Biochemist: The target is ferredoxin: MSSRQRLELLLRSTFRSAGSQWAKARQAYGSSKNAASFDLPTDDEGNAHIVCRRHVERRAVPLDEAGRPPCFDPDHQDCRGCVEDIQDGLIETW

The starting minibinder is: SSPKEQLLKEADKIISVYKKGKKLSYHFAIDAKRLVKKFKDENAEKEYRELAEILINIGIFARASNDGKVKMSKKTRKQFIEIAETIKEILNQ

Folding the sequences together gives this model.
């Protein structure tokens, strides 16, 4: 049996045995909250847990569709950097 | 680094982490998604994108498990290790 054939069997077996849990996992990952759309850890209120570049502080904040927190200052390069890191999935989280 | 090397590195993370009984990084799925995007932008072979998609799915399940939304059984962890090992075999052919 080739490695590709073995991979196919493993995938089929794995997804069959984890079926309902897999559906739950996809649903949790695809949550409609903005923080979840950027793949960030969130609390029960939907706030993203990020480390602010500007103040070097842990923050629990909601994000808009662009990944901007309420503290966002468009004129500050560190705030623009935070949003870029959120969009790129590089922001430090807690 | 090449698509092959990047995929081998991600597969090794799964194997190492789960063999040590640890939890996969919260960011694993997004890292794998970034690889799919990079491979598309670079017109990498379709096989590399397909293998990266499998890693995304493992990362999605791992994150949901870390958040307490699903349970990670010992069987599922073993299956994820076997999938990662088989991906490495394919890449090294």

Structural biologist: All structures and binding effects here are computed predictions, not measurements.

Biochemist: In the binder, Lys33 has no steady contact, Ile54 packs against target Leu7 and Leu11, and Ala64 against target Ala25. Does K33R+I54F+A64E show enhanced predicted affinity?

Structural biologist: No, diminished. No reliable binding mode emerges. Larger side chains at 54 or 64 may crowd the interface, but the mutations cannot be separated.

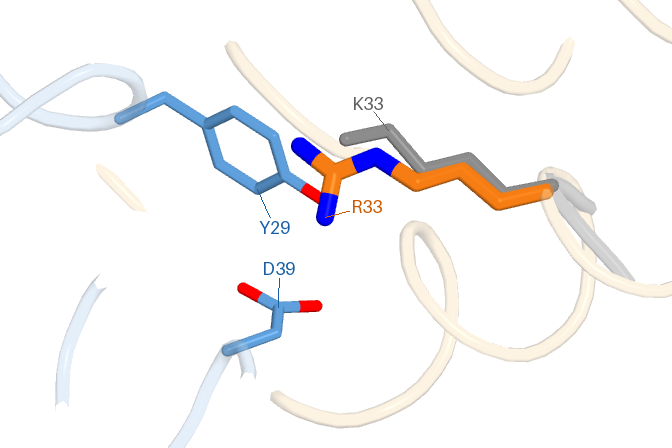
K33R overlaid on the earlier pose near target Tyr29 and Asp39, with the old side chain gray, the new orange and target residues blue. Throughout, dashed lines are the polar contacts of just the one model drawn; the description keeps to bonds found in a majority of the models.

Biochemist: Binder Ile30 grazes target Gly89. Is I30V predicted to bind more weakly than the parent sequence, our best so far, or more strongly?

Structural biologist: Probably neither. The binder shifts and valine makes no lasting contact, suggesting that the lost methyl group contributes little. We keep the parent sequence.

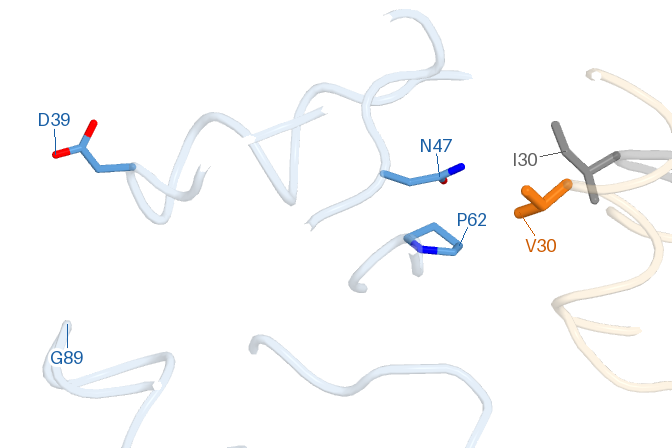
I30V with target Asp39, Asn47, Pro62 and Gly89.

Biochemist: Binder Ile90, in helix 4, rests against target Ser3, Arg4 and Leu7. Does I90F raise, lower or preserve predicted binding?

Structural biologist: It is predicted to lower it. The model cannot place the binder with confidence, perhaps because a rigid ring fits poorly where isoleucine sits.

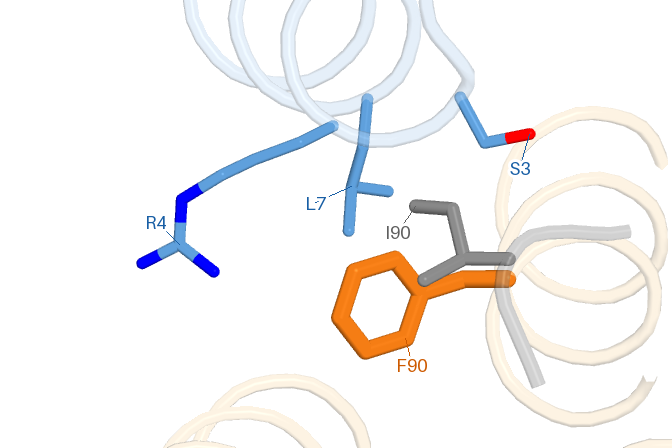
I90F with target Ser3, Arg4 and Leu7.

Biochemist: Binder Tyr18 and Ala29 make no steady contact, and Ile30 only brushes target Gly89. Does Y18L+A29P+I30D enhance predicted affinity?

Structural biologist: Yes, and it becomes the parent sequence. Leu18 stays off the interface, while Pro29 skims target Tyr29 and Asp30 skims target Ser32, Lys33 and Ala36. The binder repositions, giving its Asn57 a backbone hydrogen bond with target Trp22 and bringing its Phe80 against that ring. This new seating may explain the gain, though no single mutation can be credited.

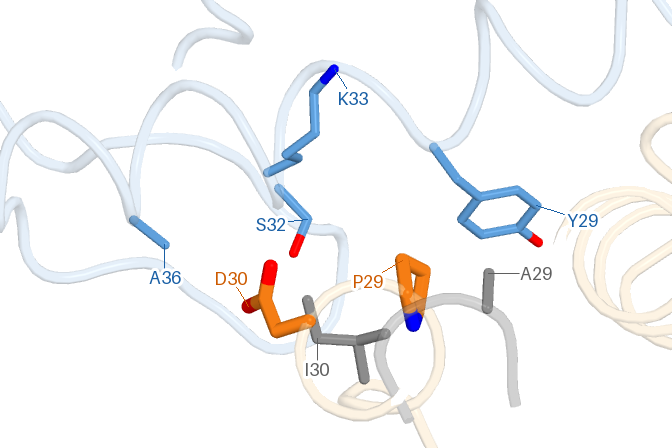
I30D and A29P with target Tyr29, Ser32, Lys33 and Ala36, the old binder overlaid on the new pose.

Biochemist: Binder Asp30 has those light contacts, and Arg63 lies against target Tyr29. Is the predicted binding of D30N+R63V weaker or stronger?

Structural biologist: Weaker, most likely. Asn30 hydrogen-bonds to target Tyr29, but Val63 falls short of it, and binder Asn57 loses its bond with target Trp22. Losing arginine's reach or aspartate's charge could be responsible.

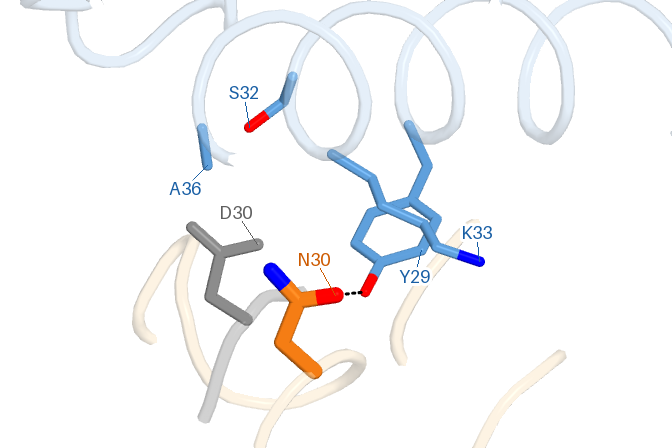
D30N with target Tyr29, Ser32, Lys33 and Ala36.

Biochemist: Binder Ile83 nestles among target Leu7, Leu10, Leu11 and Thr14. Is I83R expected to raise, lower or preserve binding?

Structural biologist: It lowers predicted binding sharply, leaving no dependable complex. Burying a charge among leucines is probably too costly.

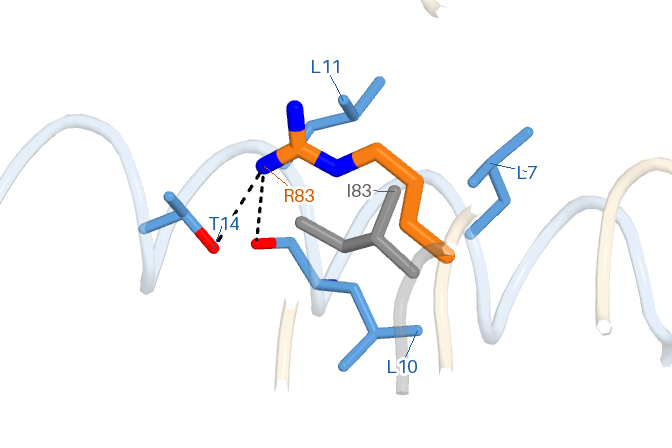
I83R with target Leu7, Leu10, Leu11 and Thr14.

Biochemist: Binder Gln79 hydrogen-bonds to target Ser13 and Ser17 and touches Thr14. Does Q79L enhance computed affinity?

Structural biologist: No, predicted affinity is comparable, and the parent sequence stays. Leucine packs against target Ser13 and Thr14, apparently making up for the lost hydrogen bonds.

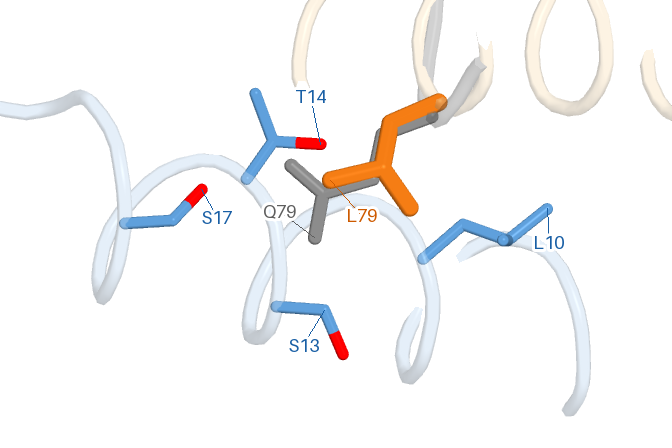
Q79L with target Leu10, Ser13, Thr14 and Ser17, the old binder overlaid on the new pose.

Biochemist: Binder Thr86 sits against target Ser3 and Leu7. Is T86W expected to bind more weakly or more strongly?

Structural biologist: Much more weakly, most likely. No convincing arrangement is found. The helices presumably lie too close here to admit an indole ring.

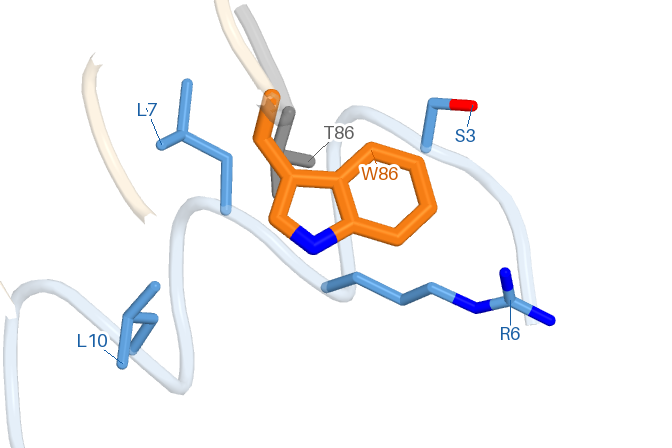
T86W with target Ser3, Arg6, Leu7 and Leu10.

Biochemist: Binder Phe61 meets target Gln21 and Trp22, Val70 meets target Gln21, Lys24 and Ala25, and Phe80 meets target Thr14 and Trp22. What does F61M+V70F+F80A do to modelled binding?

Structural biologist: It lowers it, in the prediction. The binder moves, with Met61 on target Trp22 and Ala25, Phe70 on target Gln21 and Ala25, and Ala80 out of contact. Removing both phenylalanines from around the tryptophan is a plausible cause.

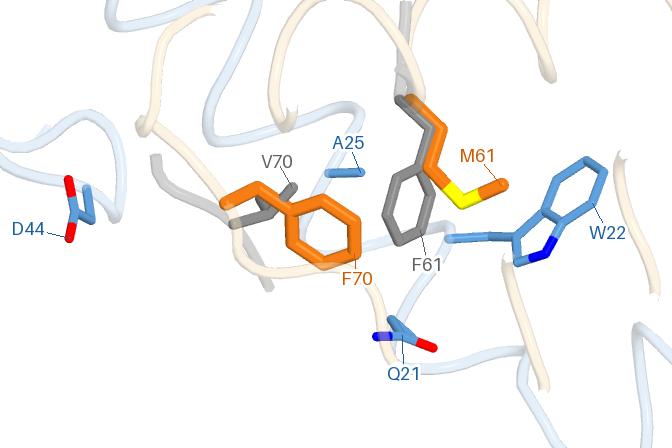
V70F and F61M with target Gln21, Trp22, Ala25 and Asp44, the old binder overlaid on the new pose.

Biochemist: Binder Gln79 bonds to target Ser13 and Ser17, Glu82 touches target Leu10, and Ile90 covers target Ser3, Arg4 and Leu7. Does Q79Y+E82F+I90E enhance predicted affinity?

Structural biologist: No, it is greatly diminished, with no trustworthy pose. Position 90 is a suspect, being sensitive to mutation already and now charged beside a leucine, but the added rings may also interfere.

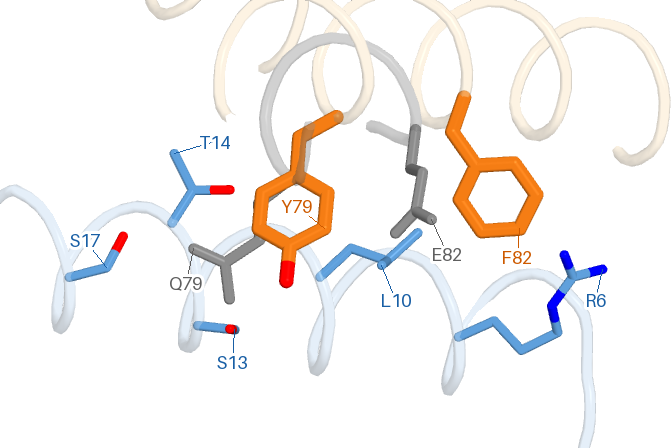
Q79Y and E82F with target Arg6, Leu10, Ser13, Thr14 and Ser17.

Biochemist: Binder Lys33 lies against the target's own, like-charged Lys33. Binder Ile58 touches target Trp22, and Ile60 touches target Ala25 and Tyr29. Is the computed binding of K33N+I58L+I60K weaker or stronger?

Structural biologist: Weaker, most likely. Asn33, Leu58 and Lys60 only brush target Asn47, Trp22 and Tyr29, respectively. Looser hydrophobic packing may outweigh any relief from charge repulsion.

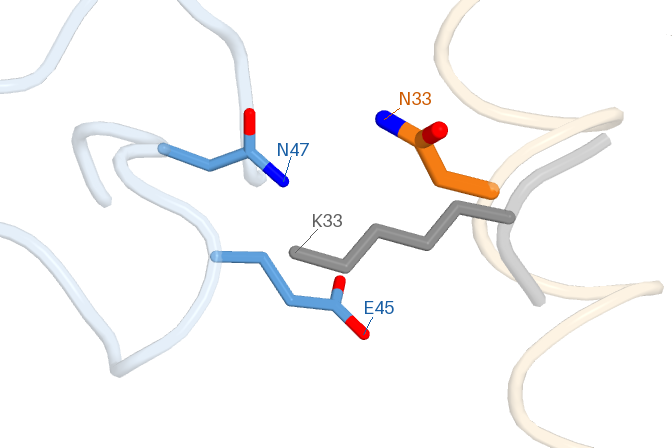
K33N with target Glu45 and Asn47, the old binder overlaid on the new pose.

Biochemist: Binder Asn57 packs against target Trp22, with a backbone hydrogen bond, and Lys71 has a backbone bond to target Gln21. Is N57M+K71P expected to raise, lower or preserve binding?

Structural biologist: It preserves predicted binding, and is not adopted. Both bonds vanish, but Met57 packs against target Phe15 and Trp22, and Pro71 against target Gln21, which may compensate.

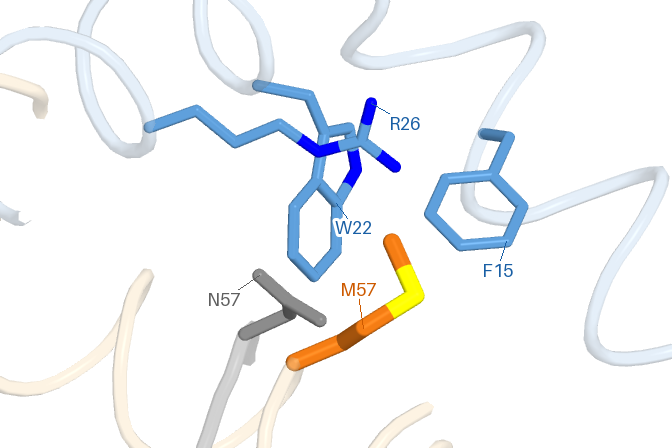
N57M with target Phe15, Trp22 and Arg26.

Biochemist: Binder Ile58 contacts target Trp22, while Glu89 hydrogen-bonds to target Ser3 and forms a salt bridge with Arg6. Does I58K+E89R enhance predicted affinity?

Structural biologist: No, it is diminished. Lys58 leaves the tryptophan and just reaches target Leu11, while Arg89 puts positive charge near target Arg6. Lost packing and repulsion could both contribute.

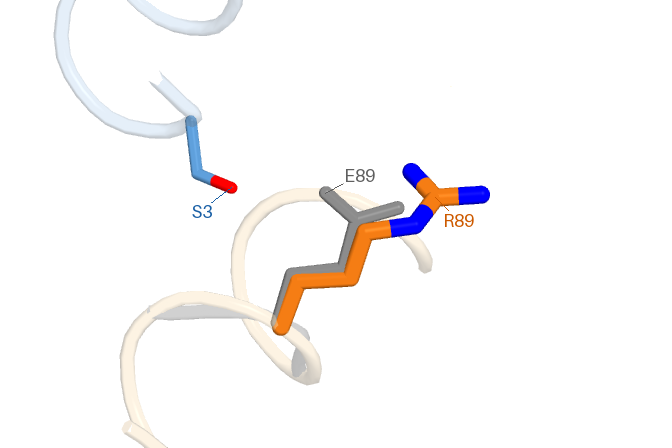
E89R with target Ser3, the old binder overlaid on the new pose.

Biochemist: Binder Asn57 bonds with target Trp22, and Gln79 with target Ser13 and Ser17. Would N57D+Q79L give weaker or stronger predicted binding?

Structural biologist: Stronger, most likely, and both mutations carry forward. Asp57 keeps the tryptophan contacts and adds a salt bridge to target Arg26, while Leu79 rests on target Ser13 and Thr14. Since Q79L alone makes little difference, the new charge pair is the likelier cause.

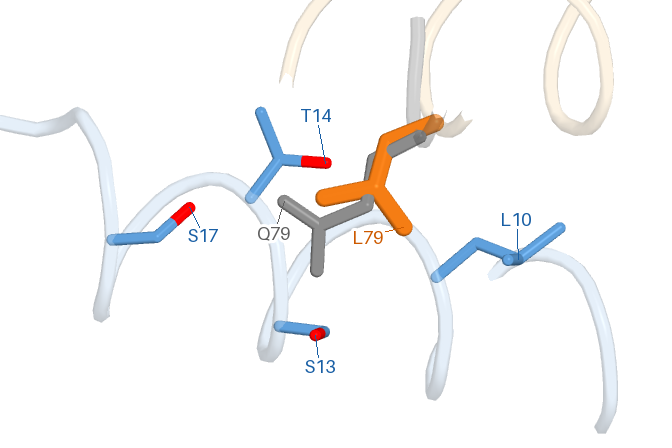
Q79L with target Leu10, Ser13, Thr14 and Ser17.

Biochemist: Binder Pro29 packs against target Tyr29, Val70 against target Gln21 and Lys24, and Leu79 against target Ser13 and Thr14. What does P29D+V70I+L79E do to computed binding?

Structural biologist: It is expected to lower it. Ile70 keeps valine's partners, but Asp29 loses the tyrosine and Glu79 holds only target Thr14. Binder Phe80 also leaves target Trp22, so reduced packing may be the reason.

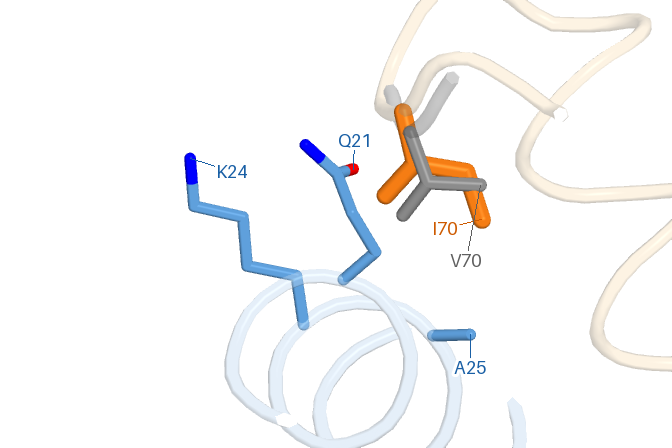
V70I with target Gln21, Lys24 and Ala25, the old binder overlaid on the new pose.

Biochemist: Binder Val70, in a loop, touches target Gln21 and Lys24. Does V70E enhance predicted affinity?

Structural biologist: Yes, and it becomes the parent sequence. Glu70 packs against target Gln21 and gains a backbone hydrogen bond to it. Glutamate may let the loop settle more favorably; no salt bridge to target Lys24 appears.

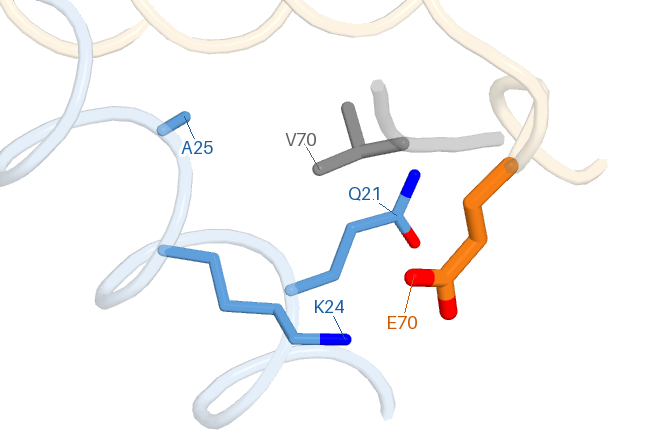
V70E with target Gln21, Lys24 and Ala25.

Biochemist: Binder Thr86 contacts target Ser3, Arg6 and Leu7. Is T86V predicted to bind more weakly or more strongly?

Structural biologist: Probably about equally, so threonine stays. The similarly shaped valine retains target Ser3 and Leu7. Taken with T86W, this suggests size matters more than the hydroxyl.

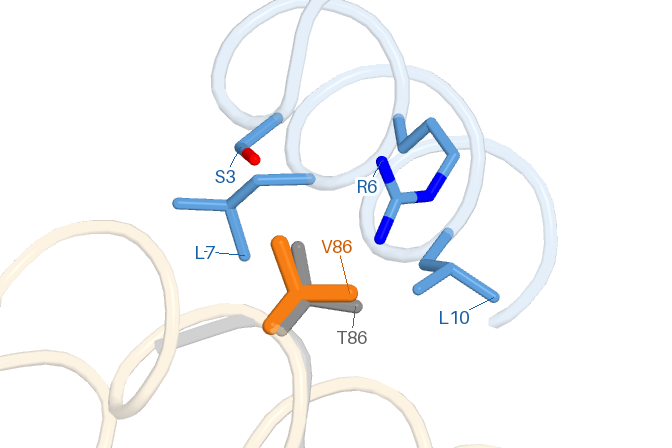
T86V with target Ser3, Arg6, Leu7 and Leu10.

Biochemist: Binder Ile87 touches just target Leu7. Is I87A expected to raise, lower or preserve binding?

Structural biologist: It lowers predicted binding drastically, and the binder's placement becomes uncertain. Alanine probably leaves a cavity beside that leucine, and might also loosen the binder's own core.

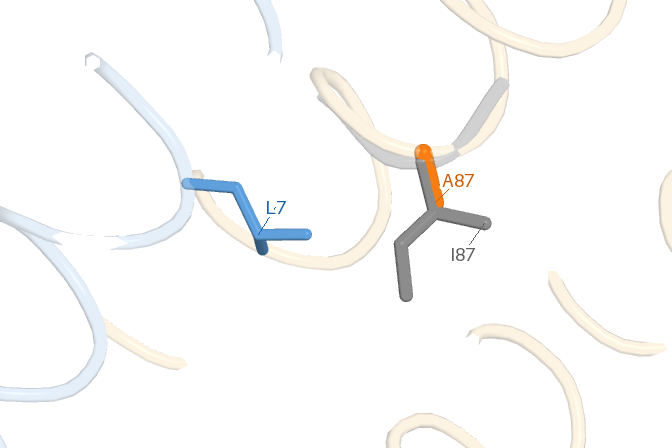
I87A with target Leu7, the variant overlaid on the earlier pose.

Biochemist: Binder Tyr26 has no steady contact, and binder Lys33 lies against target Tyr29. Does Y26N+K33D enhance predicted affinity?

Structural biologist: No, it is greatly diminished. Asn26 stays out of contact, and Asp33 only grazes target Tyr29 and Lys33. Binder Asp57 loses its bond with target Trp22, and Phe61 slips off target Ala18 and Gln21. The local contacts alone do not explain so large a drop.

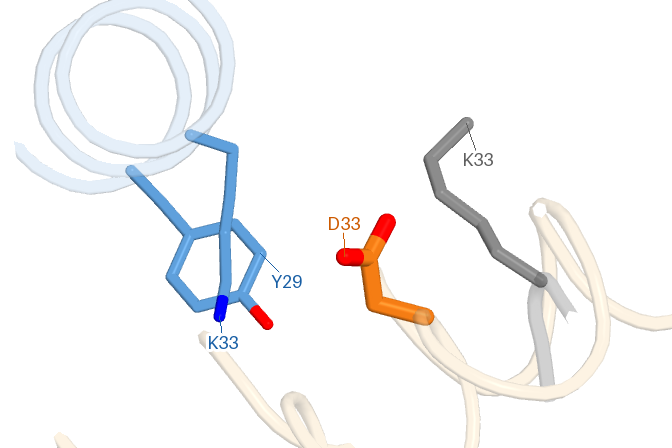
K33D with target Tyr29 and Lys33.

Biochemist: Which design is best overall?

Structural biologist: The one carrying Y18L+A29P+I30D+N57D+V70E+Q79L, which has a confidently modelled interface and is predicted to bind far better than the start: SSPKEQLLKEADKIISVLKKGKKLSYHFPDDAKRLVKKFKDENAEKEYRELAEILIDIGIFARASNDGKEKMSKKTRKLFIEIAETIKEILNQ

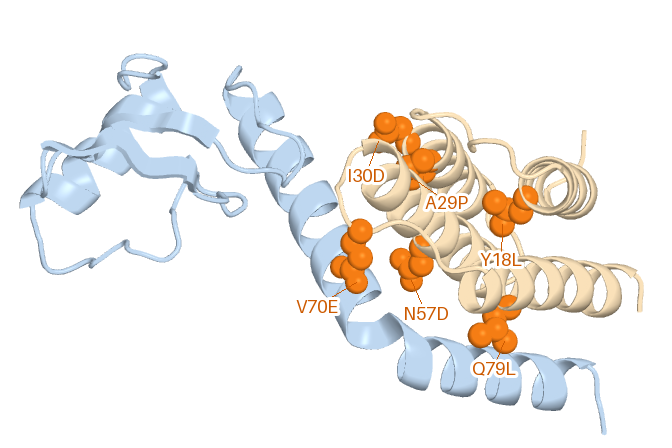
The final complex, with the target pale blue, the binder pale orange and side chains that differ from the start as orange spheres.

Biochemist: What does this target want from a binder?

Structural biologist: The predictions favor close hydrophobic packing along target Leu7, Leu10 and Leu11, using isoleucines at binder positions 54, 83, 87 and 90 and a small threonine or valine at 86. Around target Trp22, Ala25 and Tyr29, they favor keeping binder Phe61, Phe80, Ile60, Pro29 and the long side chains of Lys33 and Arg63, though that evidence comes from combined mutations.

Acidic residues suit the margins: binder Asp57 pairs with target Arg26, Asp30 with target Lys33, Glu47 with target Arg4 and Glu82 with target Arg6, while the loop at binder Glu70 and Lys71 hydrogen-bonds to target Gln21. Position 79 accepts glutamine or leucine. The predictions argue against large rings at 86 or 90, charge at 83, shrinking 87 and, less certainly, positive charge facing target Arg6.